Student: How does an antibody grip a site that mixes lysines, acidic loops and glycines with no side chain to hold? The target is a SpoVT-AbrB domain-containing protein from Oceanobacillus, and the binder is an antibody Fv.

Target: MIFLKKVRASDKSGIINLPKKERTKFGFEPGTLLEIHLKGKEIWIYHSGLDDKKNQRYVSTKGSITIPAEFRRLLGITEPTPLSLYVDIEKEAFILKKD

Starting design: VH: QVQLVQSGAEVKKPGSSVKVSCKASGYKLIEAALHWVRQAPGQGLEWIGYIVPVFGTTEYNQKFKDKATITADESTNTAYMELSSLRSEDTAVYYCARLGPRFQYWGQGTLVTVSS VL: DIQMTQSPSTLSASVGDRVTITCSASSSVDVLHWYQQKPGKAPKLLIYTDNKLQSGVPARFSGSGSGTEFTLTISSLQPDDFATYYCHQREVPPFTFGQGTKVEVK

This is the structural model for those sequences.
């Protein structure tokens, strides 16, 4: 797990921008359906289509993704909440943690 | 299993248009972007553009922006590419493709022949 | 636009030869793919994300490089490997291919 940068979810929608270099390496092009998984206090973002999952979100035309409102509520994430963004190269995943 | 099945070969006169279809099965078209690529006889591959069906947005190679129109119909799980004002240099095999880094699916190709 | 230039354009080789194909990008790219194409067939992905081998592709194929210079190597050419090879970037639209390298029987 490698630290990339600090981020914040956008106000009303819970949007996180995925850095272009890493999303390109993982093949997260616009319109890609990703799975978002809450694992403990970590939010994992990876390719959909491995298993039947409940929390799938599209990569936007700008390379962003929406964090499920349920996960934001469970972790107490609002716009001013600072988050740390990580990647796992082997699993081709983005990971969000609260600071 | 994922498949992309394209419409059959077309022979067209210069100045006319053609609409190539690409029907997806084994996945919903809205799950990923769909690309169009062409290959003129004896030539290399050229990217034409893509559609992001869930958003209805398109992006084109500037070379083809006035030539190609890419659309998708979610209800039939089918994408289309229309080529307008055909010229002899538009003679090529046209492919639709879902281009993930690990999972790629290509249509069988559609030969469009433009002859005077 | 990012121009992808392959070298050589045509290569004559014998079974057992080590074959090296290069791809130069006009500006740096982080992700490069390699395709094999045989006449009358759609392209087939060989190498994705610079050096990762697609499932079912023989281990004699390898990819290397970064930035502006990338290499596809076939360690010991087999009869099935006579084909045309393309590099491809899908990072910056337009998503460009190299012009192709035809590997043919010497």
């Amino acid at each position: 797990m490698i630290f990339l940068k600090k981020v914040r979810a956008s106000d009303k929608s819970g949007i996180i921008n995925l850095p272009k270099k890493e999303r390109t390496k993982f093949g997260f092009e616009p319109g890609t359906l990703l799975e978002i998984h809450l694992k403990g206090k970590e939010i994992w973002i990876y390719h959909s289509g491995l298993d039947d999952k409940k929390n799938q979100r599209y990569v936007s035309t700008k390379g962003s993704i929406t964090i499920p409102a349920e996960f934001r509520r469970l972790l107490g994430i609002t716009e001013p909440t600072p988050l740390s963004l990580y990647v796992d190269i082997e699993k081709e995943a983005f990971i969000l943690k609260k600071d | 299993q994922v498949q992309l099945v394209q419409s059959g070969a077309e022979v067209k006169k210069p100045g006319s248009s053609v609409k190539v279809s690409c029907k997806a099965s084994g996945y919903k078209l809205i799950e990923a972007a769909l690309h169009w690529v062409r290959q003129a006889p004896g030539q290399g591959l050229e990217w034409i553009g893509y559609i992001v069906p869930v958003f209805g947005t398109t992006e084109y190679n500037q070379k083809f922006k006035d030539k190609a129109t890419i659309t998708a119909d979610e209800s039939t799980n089918t994408a289309y590419m229309e080529l307008s004002s055909l010229r002899s240099e538009d003679t090529a095999v046209y492919y639709c493709a879902r281009l993930g880094p690990r999972f790629q699916y290509w249509g069988q190709g559609t030969l469009v022949t433009v002859s005077s | 636009d990012i121009q992808m230039t392959q070298s050589p354009s045509t290569l004559s080789a014998s079974v057992g030869d080590r074959v090296t194909i290069t791809c130069s990008a006009s500006s740096s790219v982080d992700v490069l793919h390699w395709y094999q194409q045989k006449p009358g067939k759609a392209p087939k992905l060989l190498i994705y994300t610079d050096n990762k081998l697609q499932s079912g592709v023989p281990a004699r194929f390898s990819g290397s490089g970064s930035g502006t210079e990338f290499t596809l190597t076939i360690s010991s050419l087999q009869p099935d490997d006579f084909a045309t090879y393309y590099c491809h970037q899908r990072e910056v639209p337009p998503f460009t291919f190299g012009q192709g390298t035809k590997v043919e029987v010497k």

Tutor: Charge, shape and backbone hydrogen bonds all offer possibilities. The structures here are computed, so every effect on binding is a prediction, not a measurement. Numbering is sequential along each chain; binder residues are marked heavy or light, and the rest are the target's. Each variant is compared with the best design so far, the reference.

Student: Is light V31I bad news for binding?

Tutor: Yes, predicted binding suffers badly. Light Val31, in CDR-L1, rests against the target's helical Thr24 and Lys25. Isoleucine may crowd that spot, but the variant has no reliable pose to confirm it.

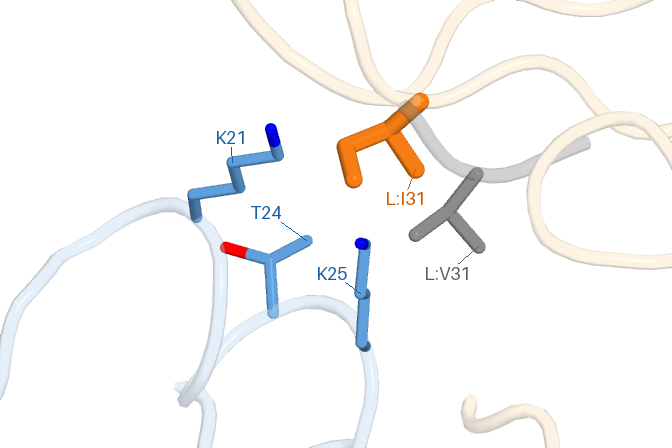
Light V31I near target Lys21, Thr24 and Lys25, with the old side chain gray, the new one orange and target residues blue. Dashes in these pictures mark polar contacts in a single prediction; the discussion ignores those that don't recur across predictions.

Student: Is the heavy F55Y variant a weaker or stronger partner?

Tutor: Much weaker, the prediction suggests. Heavy Phe55, in CDR-H2, lies against Val59 and Ser60. Tyrosine adds only a hydroxyl, and the modeled complex is too uncertain to explain the loss.

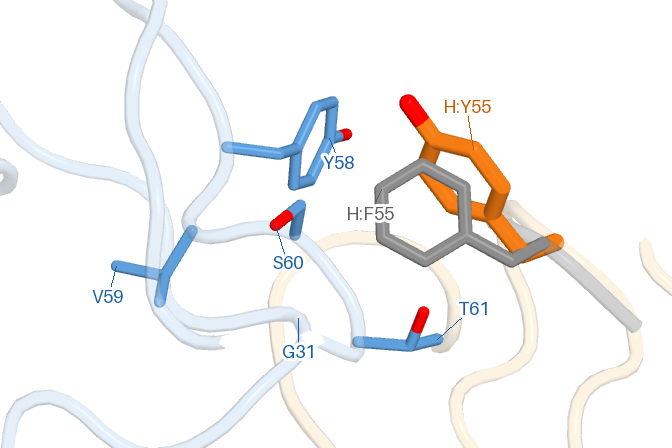
Heavy F55Y laid onto the reference pose, near target Val59, Ser60 and Thr61.

Student: Is binding lost with heavy F55T?

Tutor: Yes, computed binding declines steeply. Threonine probably cannot cover the surface that the ring does, though again the pose is unreliable.

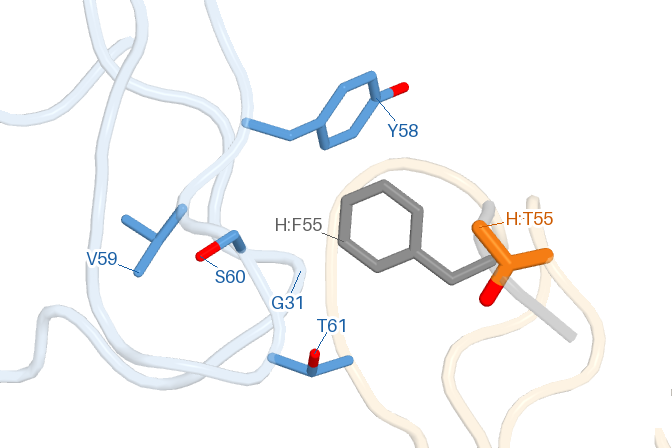
Heavy F55T laid onto the reference pose, beside target Val59 and Ser60.

Student: Is heavy A33P together with heavy F55Y expected to enhance or reduce affinity?

Tutor: It is expected to enhance it greatly, and this becomes the reference. Heavy Tyr55 packs against Gly31, Ser60 and Thr61 and hydrogen-bonds to the Val59 backbone. Heavy Pro33, in CDR-H1, only grazes Glu29 through Thr32, much like the alanine. Packing elsewhere is gained at Gly31, Leu33 and His47 and lost at Pro30 and Lys21. Since tyrosine alone fares badly, proline may shape its own loop so that the nearby ring can settle. Proline alone is untested.

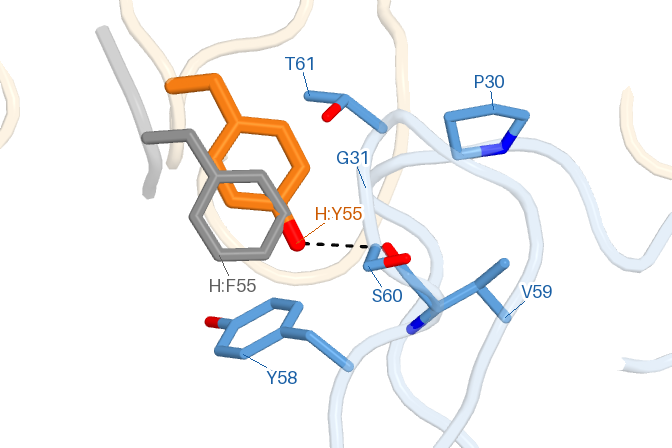
Heavy F55Y in the double variant, with target Gly31, Val59, Ser60 and Thr61.

Student: What does light R90K do to binding?

Tutor: It strengthens predicted binding and is carried forward. Both side chains form a salt bridge from CDR-L3 to Glu29, while light Lys52 gains a hydrogen bond to the Ile89 backbone. Perhaps the slimmer lysine lets the light chain sit better.

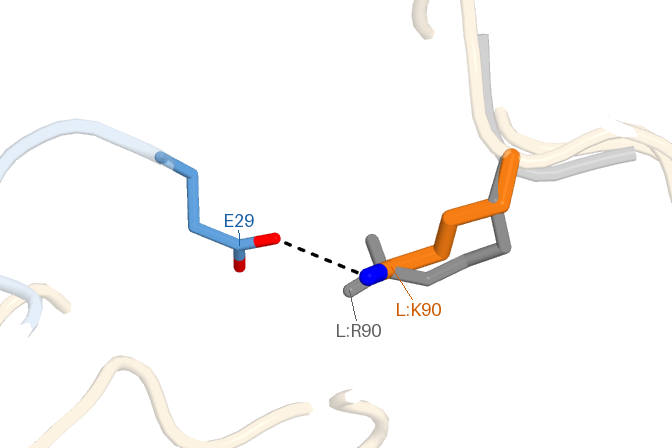
Light R90K beside target Glu29.

Student: Does the heavy P33T variant bind more tightly than the reference?

Tutor: No, modeled binding is far weaker. Heavy Pro33 now rests on Glu29, and threonine trades that for a hydrogen bond to the Pro30 backbone. Heavy Pro101 also loses Phe26, and light Tyr48 its hydrogen bond to Glu92. Proline's rigidity seems worth more than the new bond.

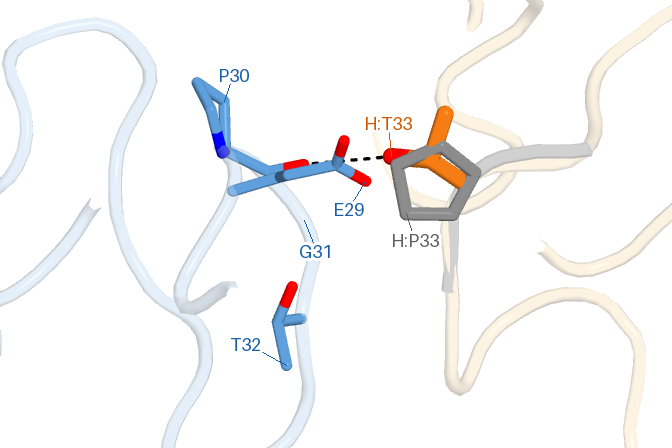
Heavy P33T with target Glu29 through Thr32.

Student: Is heavy Y55M bad news?

Tutor: Yes, binding is predicted to suffer. Methionine still reaches Ser60 and Thr61 but gives up Gly31 and the Val59 hydrogen bond, and the light Tyr48 bond goes too. A flexible nonpolar chain apparently does only part of tyrosine's job.

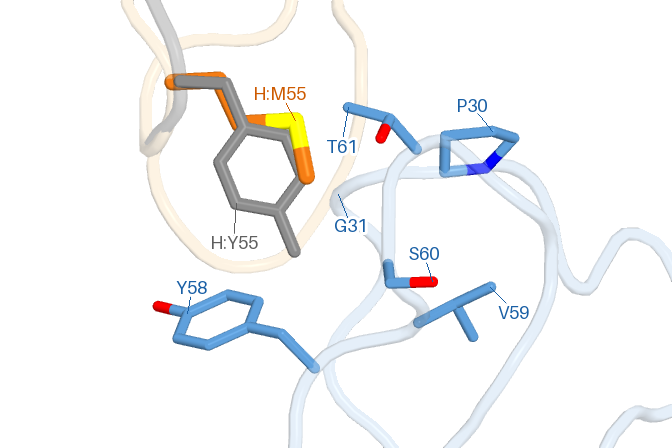
Heavy Y55M near target Gly31, Val59, Ser60 and Thr61.

Student: Does heavy Y55Q make a weaker or stronger partner?

Tutor: Far weaker, as modeled. Glutamine merely brushes Thr61, losing tyrosine's packing and hydrogen bond, and other binder contacts with Gly31, Ser48 and Glu92 disappear. Polarity without the ring seems insufficient.

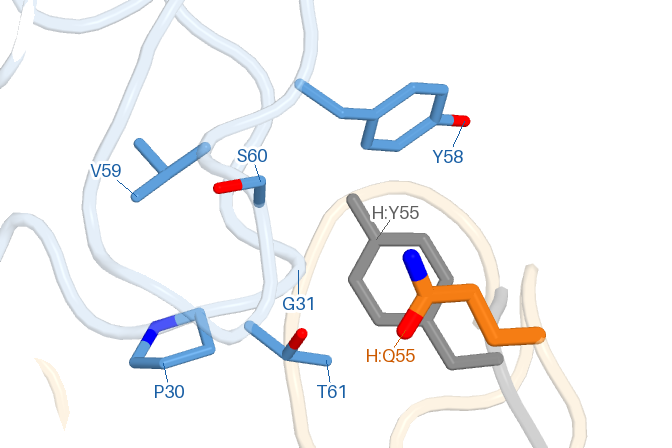
Heavy Y55Q facing target Gly31 and Tyr58 through Thr61.

Student: Is binding lost with heavy E31K?

Tutor: No, a gain is predicted, giving a new reference. This CDR-H1 position keeps its packing and backbone-to-backbone hydrogen bond with Leu33. Lysine adds a salt bridge to Asp52 and hydrogen bonds to the Leu50 and Asp51 backbones. Heavy Lys28 also pairs with Asp52, and heavy Val2 meets Leu50. The likely reason is that a positive charge suits this acidic loop, which glutamate would repel.

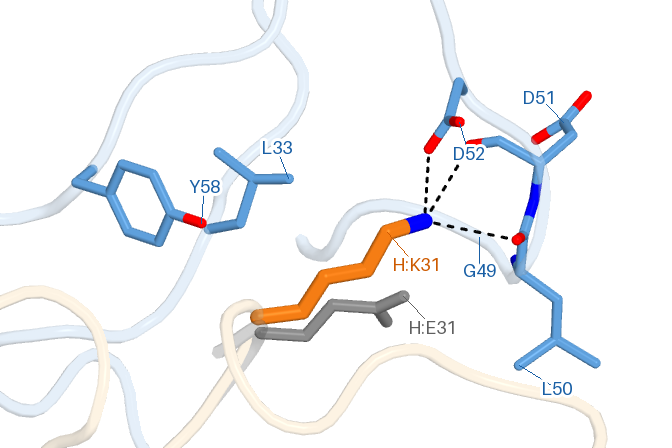
Heavy E31K with target Leu33, Leu50, Asp51 and Asp52.

Student: Should heavy H35N with heavy Y55D enhance or reduce affinity?

Tutor: The pair is expected to reduce it. Heavy His35 only skims Glu29, whereas heavy Tyr55 is well engaged, and neither replacement holds a steady contact. Neighboring contacts shift around Gly31. Losing the ring is a plausible cause, but the two mutations are not separated.

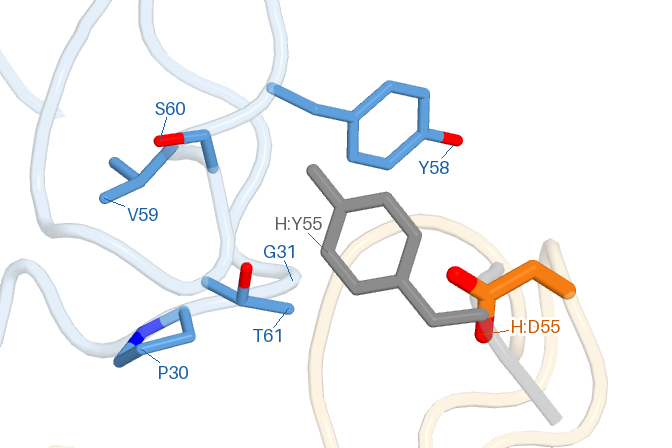
Heavy Y55D in the double variant, near target Gly31, Val59 and Ser60.

Student: What does heavy V52I do?

Tutor: Nothing notable; computed binding holds steady. In CDR-H2, valine scarcely reaches Pro30 and Gly31, while the longer isoleucine presses on Pro30. That contact brings no evident benefit, so valine stays.

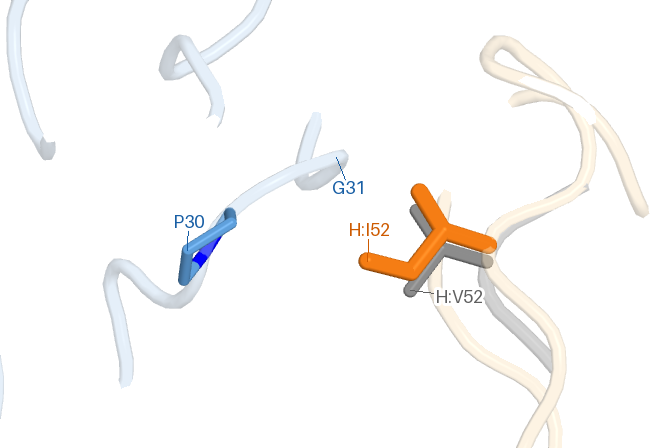
Heavy V52I beside target Pro30 and Gly31.

Student: Does the variant with light D30Y and light K52R bind more tightly?

Tutor: No, predicted binding is essentially unchanged, and neither is kept. Light Tyr30 leans on Lys21, where aspartate meets Lys25. Light Arg52, in CDR-L2, preserves the Glu92 salt bridge and makes an Ile89 backbone hydrogen bond that the current reference lacks. Each may be neutral, or they may cancel.

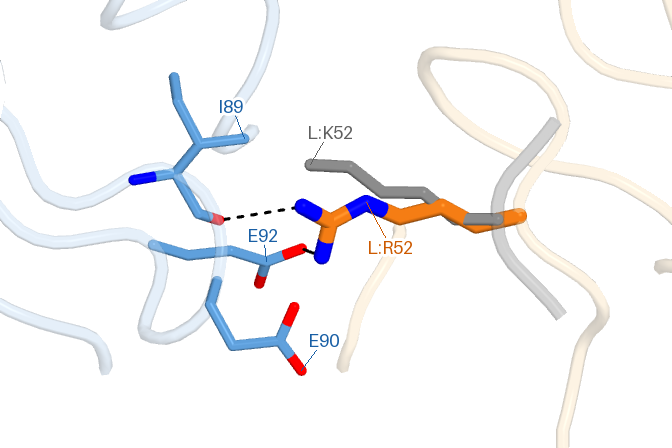
Light K52R with target Ile89, Glu90 and Glu92.

Student: Is heavy F103I bad news for binding?

Tutor: No, good news: predicted binding rises, and the reference takes this mutation. In CDR-H3, phenylalanine touches His47 and Ser48, and isoleucine only His47. However, heavy Pro101 regains Phe26, heavy Arg102 packs against Glu92, and heavy Lys31 bonds to the Gly49 backbone. The smaller side chain may let these others move closer.

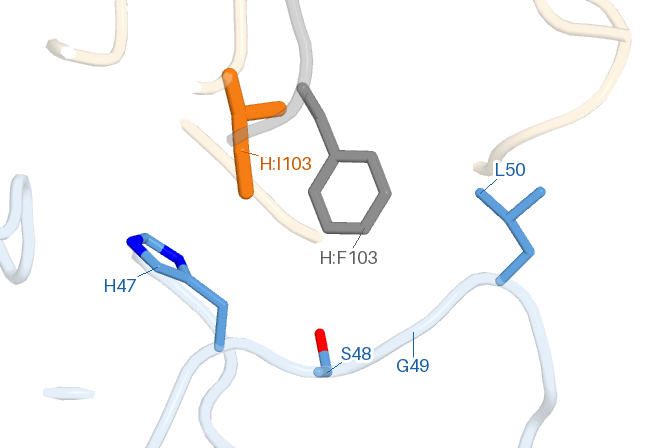
Heavy F103I near target His47 through Leu50.

Student: Is the heavy V54S variant a weaker or stronger partner?

Tutor: Weaker, by the prediction. Heavy Val54, in CDR-H2, contacts both Gly31 and Tyr58, while serine retains only Tyr58. Valine's nonpolar branches probably fill that space better.

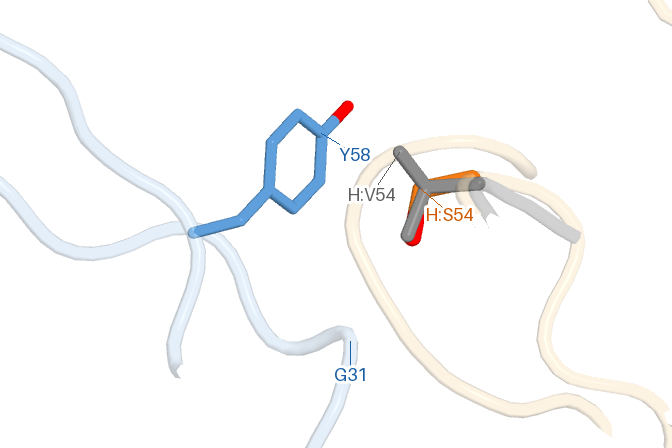
Heavy V54S with target Gly31 and Tyr58.

Student: Is binding lost with heavy K31E?

Tutor: Yes, modeled binding declines. Glutamate keeps the Leu33 contacts but loses the hydrogen bonds and salt bridge along Gly49 through Asp52. Heavy Val2 and heavy Lys28 let go of that loop too, which supports the charge explanation.

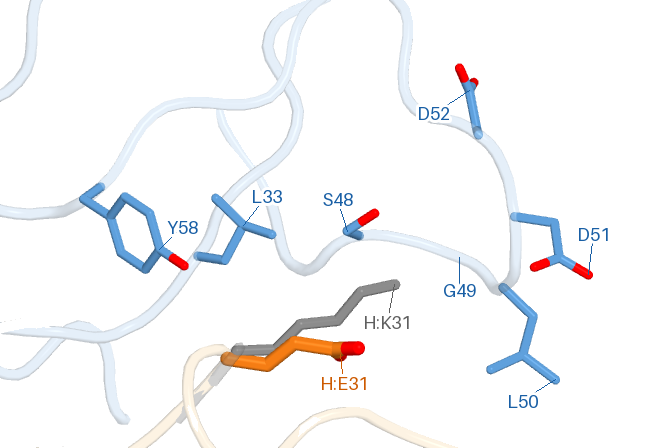
Heavy K31E near target Leu33 and Gly49 through Asp52.

Student: Is heavy P101N expected to enhance or reduce affinity?

Tutor: It is expected to do neither, so proline stays. Heavy Pro101, in CDR-H3, lies against Phe26 and Gly27. Asparagine keeps Gly27 and exchanges Phe26 for hydrogen bonds to the Thr24 and Lys25 backbones, apparently an even trade.

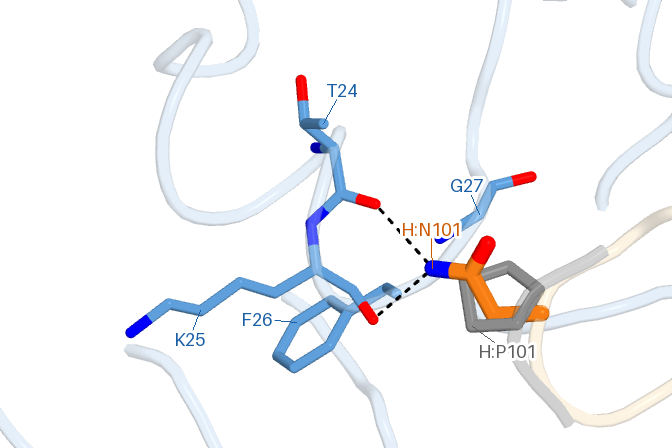
Heavy P101N beside target Thr24 through Gly27.

Student: Which design comes out best overall?

Tutor: The one carrying heavy E31K, A33P, F55Y and F103I with light R90K, which is predicted to bind far better than the start, with a confidently modeled interface.

Final design: VH: QVQLVQSGAEVKKPGSSVKVSCKASGYKLIKAPLHWVRQAPGQGLEWIGYIVPVYGTTEYNQKFKDKATITADESTNTAYMELSSLRSEDTAVYYCARLGPRIQYWGQGTLVTVSS VL: DIQMTQSPSTLSASVGDRVTITCSASSSVDVLHWYQQKPGKAPKLLIYTDNKLQSGVPARFSGSGSGTEFTLTISSLQPDDFATYYCHQKEVPPFTFGQGTKVEVK

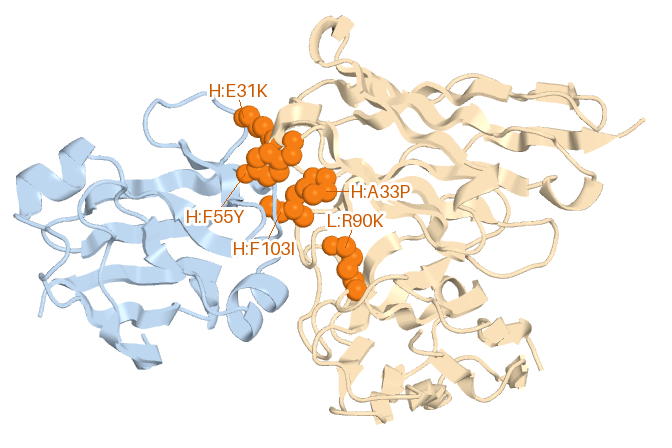
The whole final complex, with the target pale blue, the binder pale orange and side chains that differ from the start as orange spheres.

Student: So what does this target want from a binder?

Tutor: The predictions favor positive side chains facing its acids: heavy Lys31 and heavy Lys28 at Asp52, light Lys90 at Glu29, and heavy Arg102 at Glu92. They favor heavy Tyr55 against Val59 through Thr61, provided heavy Pro33 accompanies it, while heavy Ile30 and heavy Lys31 supply backbone hydrogen bonds to Tyr58 and Leu33. Compact nonpolar side chains suit the packing sites: valine at heavy 54 and light 31, and isoleucine at heavy 103. Heavy 52 and heavy 101 each tolerate the one alternative tried.

The predictions argue against glutamate at heavy 31, threonine at heavy 33, serine at heavy 54, removing the ring at heavy 55 and, with less structural certainty, enlarging light 31. An added contact alone does not guarantee better predicted binding, so judge each mutation across the whole interface.